Fitting a miniprotein to a DUF192 domain

A protein surface that mixes exposed rings with charged side chains sets a binder two tasks: covering the nonpolar parts and finding partners for the polar groups it takes away from water. The site considered here, on a DUF192 domain-containing protein from Cerasicoccus, is such a surface, assembled from loops, strands and a little helix. All structures and binding outcomes below come from computational prediction, not measurement.

The target sequence is MTIGDQQIRVQLAIKQEEQQRGLMFRQTLAENDGMLFIFSRPESRSFWMRNVDLPLDVGYINPEGVLREVYPMYPHDENSVPSRGSDIQYVLEMNQDWYQEHKVFPGAKIDIALIADAMKDRGFNPAQFGMPDQ

The starting binder, of 90 residues, is MKVVITYDYSLPELRSRQRTPEKMRKWAEGIAEFLRERGVPAEFRDNGDAAEIVADIGSEESRFIELSGERVSVISFAESLTFAGYRIVD

The binder's second helix lays W27, I31 and F34 against target F105, with help from F77 in the third helix. Binder R17, R19 and F83 gather around target Y71, and salt bridges reach target D5, D97, K103 and K109. Each design is built on and compared with the best so far, called the incumbent. Changes always refer to the binder.

The first design is F64T+F83L. F64, in the fourth strand, has no steady contact with the target, while loop residue F83 rests against target Y71 and R84. The pair is computed to be favorable and becomes the incumbent. L83 keeps the same partners, T64 stays out of the interface, and binder R17 gains a hydrogen bond to target Y71 and contact with R84. The smaller leucine may leave R17 room to settle, although neither change can be credited alone.

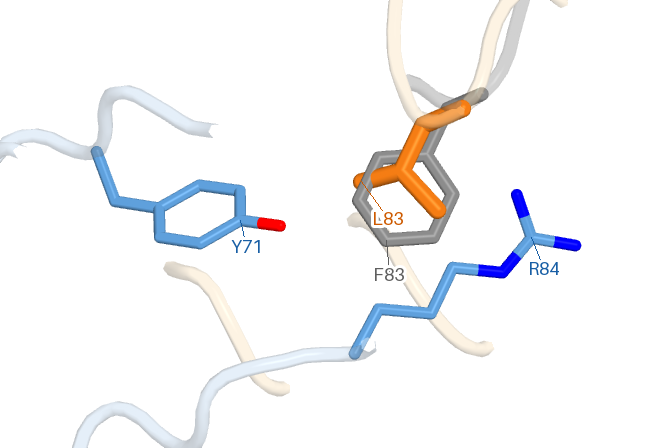
F83L beside target Y71 and R84, with the old side chain gray, the new one orange and target residues blue. Only one of the repeated predictions is pictured each time, with dashes for its possible hydrogen bonds; the discussion ignores those that don't recur across predictions.

F34H+R38L alters the second helix, where F34 touches target K103 and F105 and R38 forms a salt bridge with target D5. The result is computed to be strongly unfavorable, with no reliable placement of the binder. Histidine is a more polar cover for a phenyl ring, and leucine cannot pair with aspartate; either could be responsible.

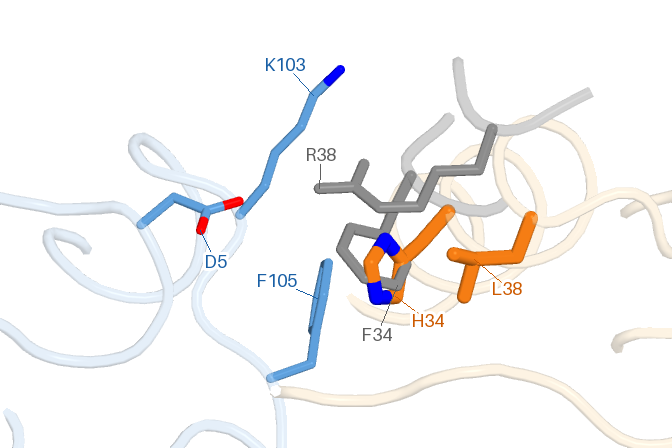
F34H+R38L with target D5, K103 and F105.

In Q18H+I31W, the original loop glutamine lies against target Y74 and hydrogen-bonds to D77, and the helical isoleucine touches target F105. This design is computed to be highly unfavorable and yields no dependable complex. Tryptophan may overfill the space beside F105, or histidine may fail to reproduce the reach of glutamine.

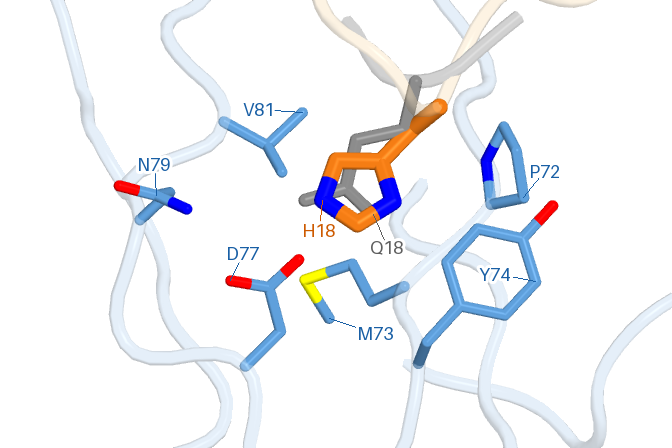
Q18H, overlaid on the incumbent's pose, near target Y74 and D77.

Next comes R17Y+S68K. R17, in the first helix, contacts target Y71, V81 and R84 and hydrogen-bonds to Y71 and the backbone of P82 and S83. Loop residue S68 touches target K109 and hydrogen-bonds to its backbone. The changes are computed to be very unfavorable, leaving the binding mode uncertain. Tyrosine cannot imitate arginine's spread of hydrogen-bond donors, and the new lysine would bring positive charge close to K109.

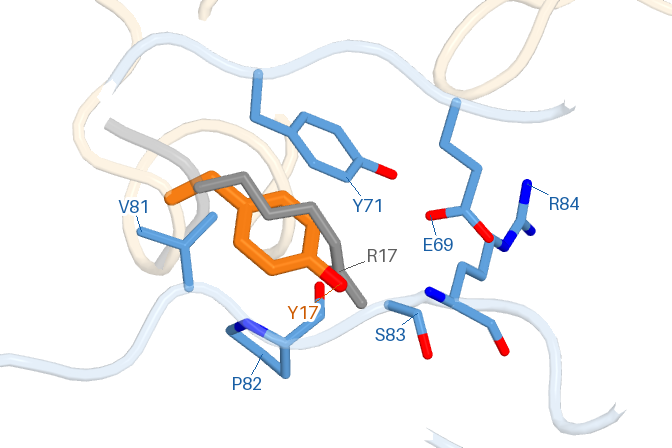
R17Y, overlaid on the incumbent's pose, among target Y71, V81, P82, S83 and R84.

W27N+L83F replaces the helical tryptophan that spans target V70, Q100, F105 and P106, along with the leucine beside target Y71 and R84. It is computed to be unfavorable by a wide margin, and no convincing pose emerges. Since the starting binder already accommodates F83, suspicion falls on the exchange of a broad indole for a small polar amide.

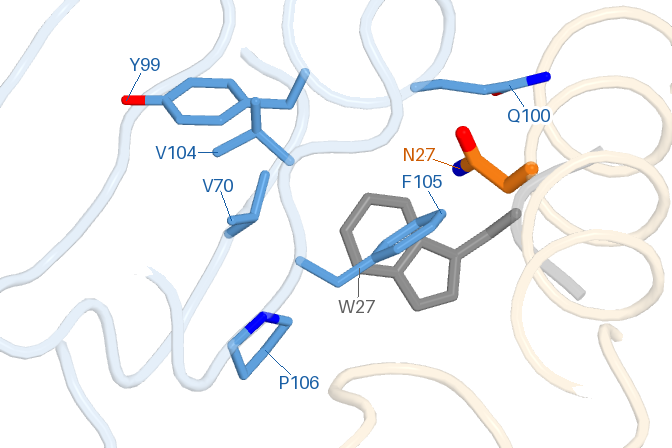
W27N with target V70, Q100, F105 and P106.

E13A+R17M acts on the first helix, where E13 forms a salt bridge with target R84 and R17 bonds to target Y71 and the backbone of P82 and S83. Together they are computed to be strongly unfavorable, and the binder cannot be placed with confidence. Methionine offers length but no hydrogen-bond donors. Both replacements of R17 lose its guanidinium group, suggesting that the group matters, though each has a companion change.

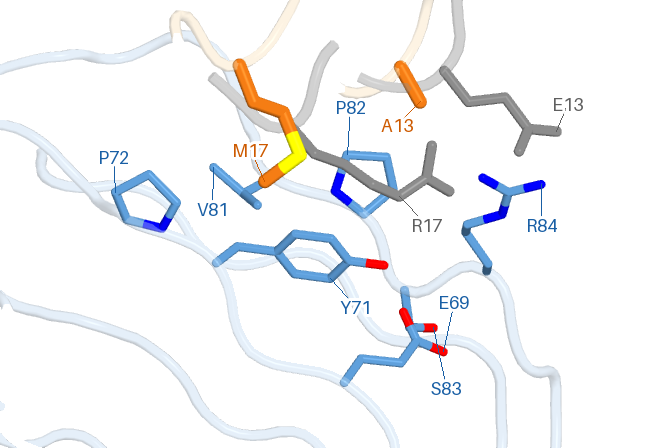
E13A+R17M with target Y71, P82, S83 and R84.

S68W+S80V replaces the serine bonded to the backbone of target K109 and a third-helix serine that only grazes target R68, P106 and G107. The design is computed to be markedly unfavorable, with no trustworthy pose. Tryptophan, like lysine earlier, is much larger than serine, so position 68 may need a small hydrogen-bonding residue. Valine at 80 could also contribute.

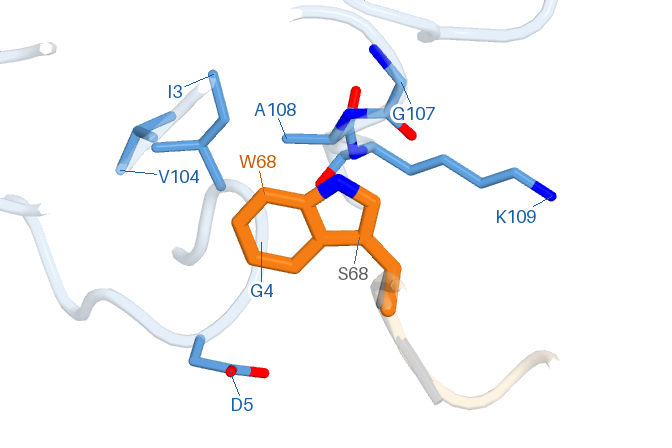
S68W, overlaid on the incumbent's pose, near target G107, A108 and K109.

R19M+D49R involves two loop positions: R19 hydrogen-bonds to the backbone of target V70, and D49 has no lasting target contact. This combination is computed to be favorable and is carried forward. M19 lies against target Y71 and P72, R49 finds no steady partner, and binder R17 loses its hydrogen bond to Y71. A flexible nonpolar chain plausibly suits those rings, but an indirect effect of the charge reversal at 49 cannot be excluded.

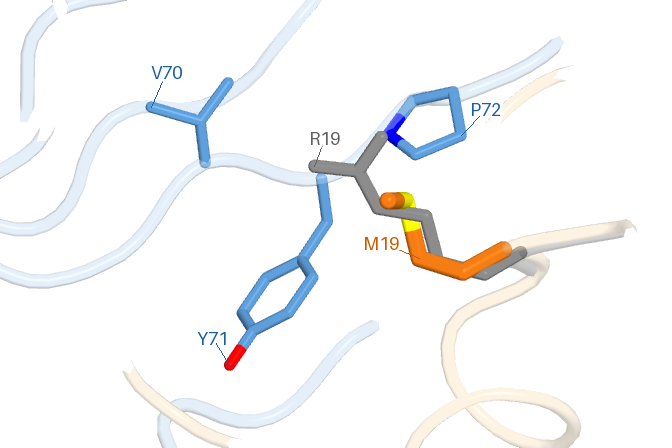
R19M with target V70, Y71 and P72.

I31F+F34Y enlarges two second-helix residues that touch target F105, with F34 also reaching K103. Conservative as it looks, it is computed to be very unfavorable. F31 contacts target F105 and P106, but Y34 retains only F105. Binder E37 no longer nestles against K103, and binder F77 loses F105. The added bulk probably disturbs a closely fitted cluster, at a cost the new contact does not repay.

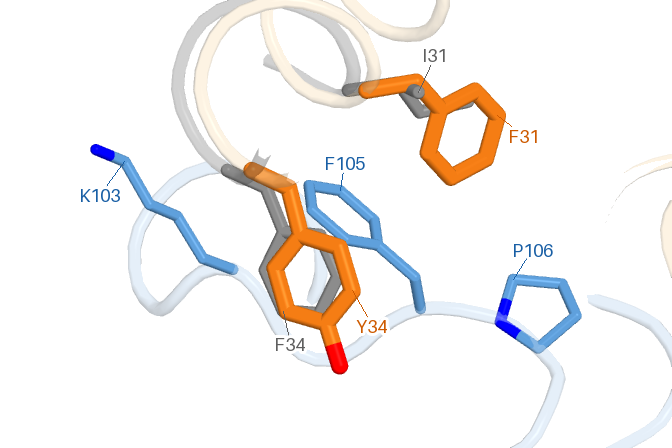
I31F+F34Y with target K103, F105 and P106.

In M19D+G30W, the methionine being replaced covers target Y71 and P72, while the second-helix glycine just brushes target Q100 and F105. The outcome is computed to be heavily unfavorable, with no credible arrangement of the two proteins. Aspartate would put a charge against nonpolar rings, and tryptophan may wedge the helix away from the target.

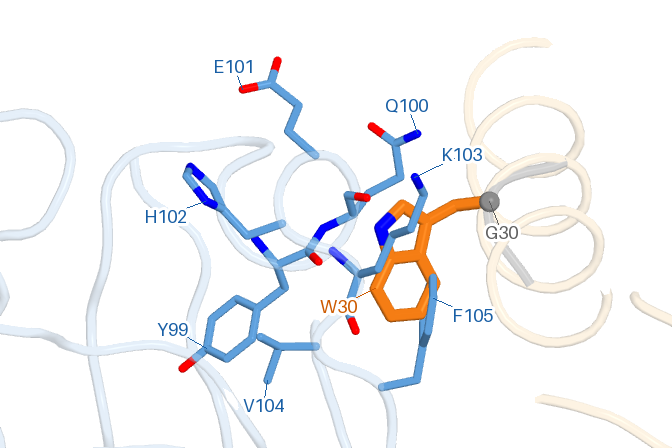
G30W, overlaid on the incumbent's pose, near target Q100, K103 and F105.

L67A+L83F trims a fourth-strand leucine touching target G107 and restores phenylalanine in place of the leucine beside target Y71 and R84. It is computed to be about neutral, so the incumbent stays. A67 loses its contact, F83 keeps the same partners, and the salt bridge from binder E13 to R84 disappears. Those lost contacts appear dispensable, and position 83 seems to accept either hydrophobe. This strengthens the case against W27N and R17M in the earlier pairs.

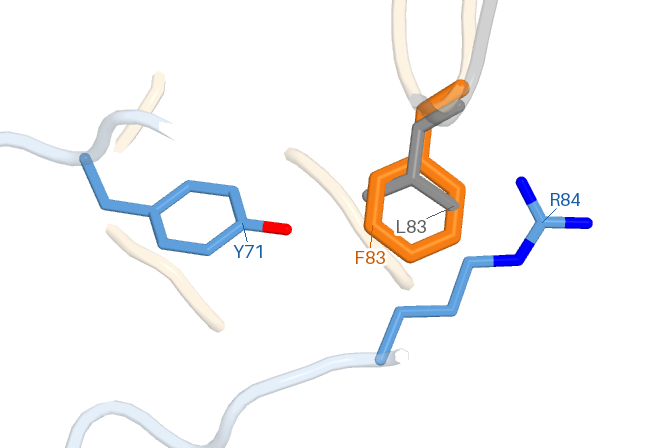
L83F with target Y71 and R84.

W27M+F77M replaces two helical aromatics: W27 now touches target V70, Y99, Q100, F105 and P106, and F77 touches F105. The design is computed to be strongly unfavorable and lacks a well-defined pose. Methionine preserves hydrophobicity but not a flat, rigid face. Taken with W27N, this suggests that the indole's breadth matters, although the loss of F77 may share the cost.

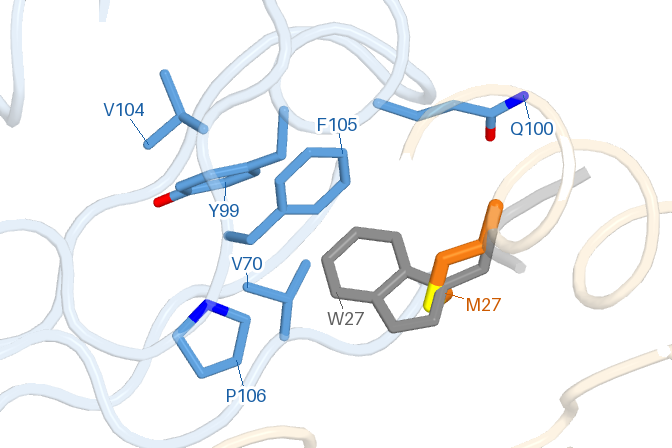
W27M with target V70, Y99, Q100, F105 and P106.

M19N+E70V exchanges the methionine on target Y71 and P72 and the fifth-strand glutamate paired with target K109. These changes are computed to be highly unfavorable. N19 scarcely reaches P72, and V70 of the binder has no steady contact. Binder R17 loses target V81, while binder K23 picks up target Y74. As with aspartate, a short polar residue at 19 seems a poor cover for the rings, but the missing salt bridge is an equally plausible cause.

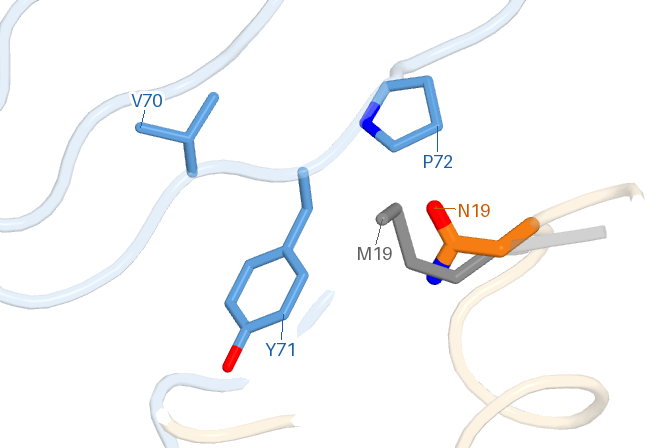
M19N with target V70, Y71 and P72.

F34I+E37F returns to the second helix, where F34 contacts target K103 and F105 and E37 lies along K103 in a salt bridge. The pair is computed to be very unfavorable. I34 keeps only F105, and F37 finds no stable partner. Binder E33 loses its side-by-side contact with K103, and binder F77 again loses F105. Phenylalanine at 34 may organize this cluster in a way that histidine, tyrosine and isoleucine cannot, though none is tested alone.

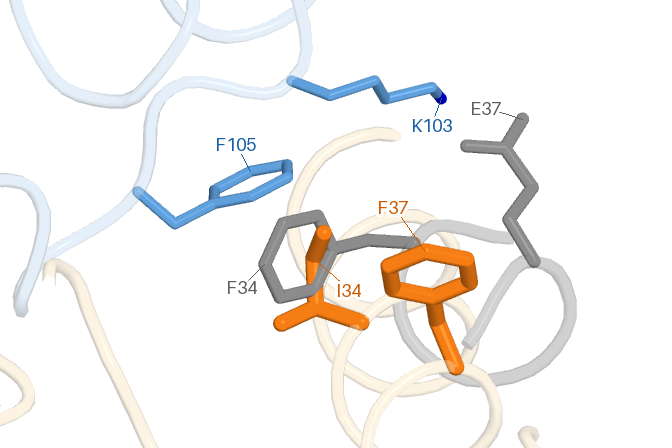
F34I+E37F with target K103 and F105.

L11N+G30A changes a loop leucine with no steady target contact and the helical glycine that skims target Q100 and F105. It is computed to be favorable and becomes the incumbent. A30 now sits against both Q100 and F105, N11 stays clear of the interface, and binder T82 loses contact with target R84. A methyl group probably fills a gap too small for tryptophan, and alanine also favors helix more than glycine does. N11 may contribute indirectly.

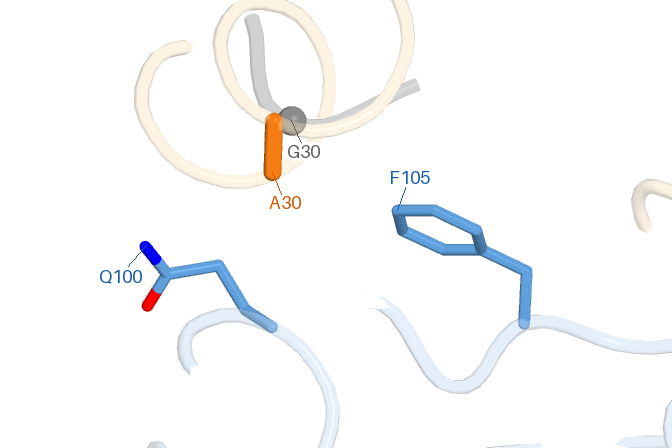
G30A with target Q100 and F105.

K23F+K26I replaces two second-helix lysines. K23 touches target P72, hydrogen-bonds to Q96 and forms a salt bridge with D97, whereas K26 only skirts target Q100. The exchange is computed to be roughly neutral and is not kept. F23 retains just P72, and I26 meets Q100. Binder M19 gains target Y71 but loses P72, T82 regains target R84, and E37 loses its close fit against target K103. New nonpolar contact may simply offset the lost polar bonds.

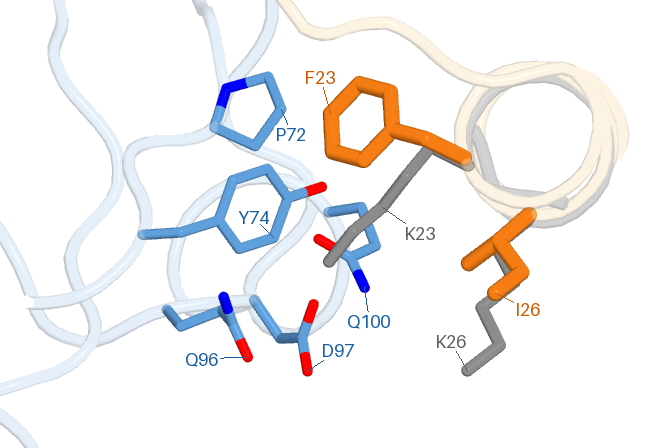
K23F+K26I with target P72, Q96, D97 and Q100.

The best design overall carries L11N+R19M+G30A+D49R+F64T+F83L. It is computed to be far more favorable than the start, with a confidently predicted interface.

Its sequence is MKVVITYDYSNPELRSRQMTPEKMRKWAEAIAEFLRERGVPAEFRDNGRAAEIVADIGSEESRTIELSGERVSVISFAESLTLAGYRIVD

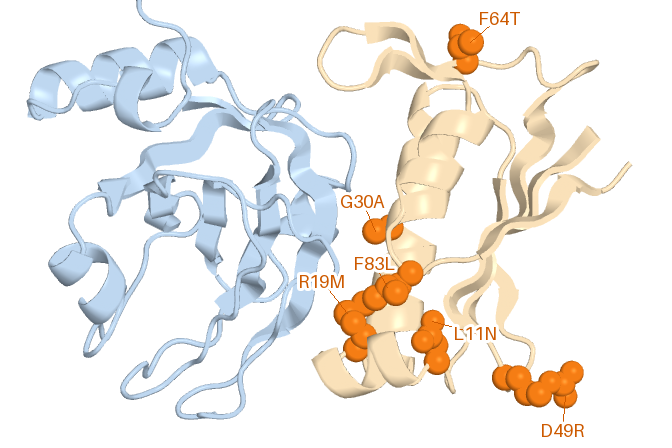
The final complex, with the target pale blue, the binder pale orange and side chains that differ from the start as orange spheres.

The predictions favor a close-fitting nonpolar cluster around target F105: a broad aromatic at binder 27, alanine at 30, isoleucine at 31, and phenylalanines at 34 and 77. Around target Y71 and P72, they favor arginine at binder 17 to bond with the nearby backbone, methionine at 19, and leucine or phenylalanine at 83. At the rim, they support keeping binder Q18 beside target Y74, small serines at 68 and 80, and the charge pairs from binder E33 and E37 to target K103, E70 to K109, and R38 to D5. Binder positions 13, 23, 26 and 67 appear more forgiving. Because the changes come in pairs, these preferences remain inferences, but the predictions argue against large residues at 30, 31 or 68, short polar ones at 19, and giving up W27, F34 or R17.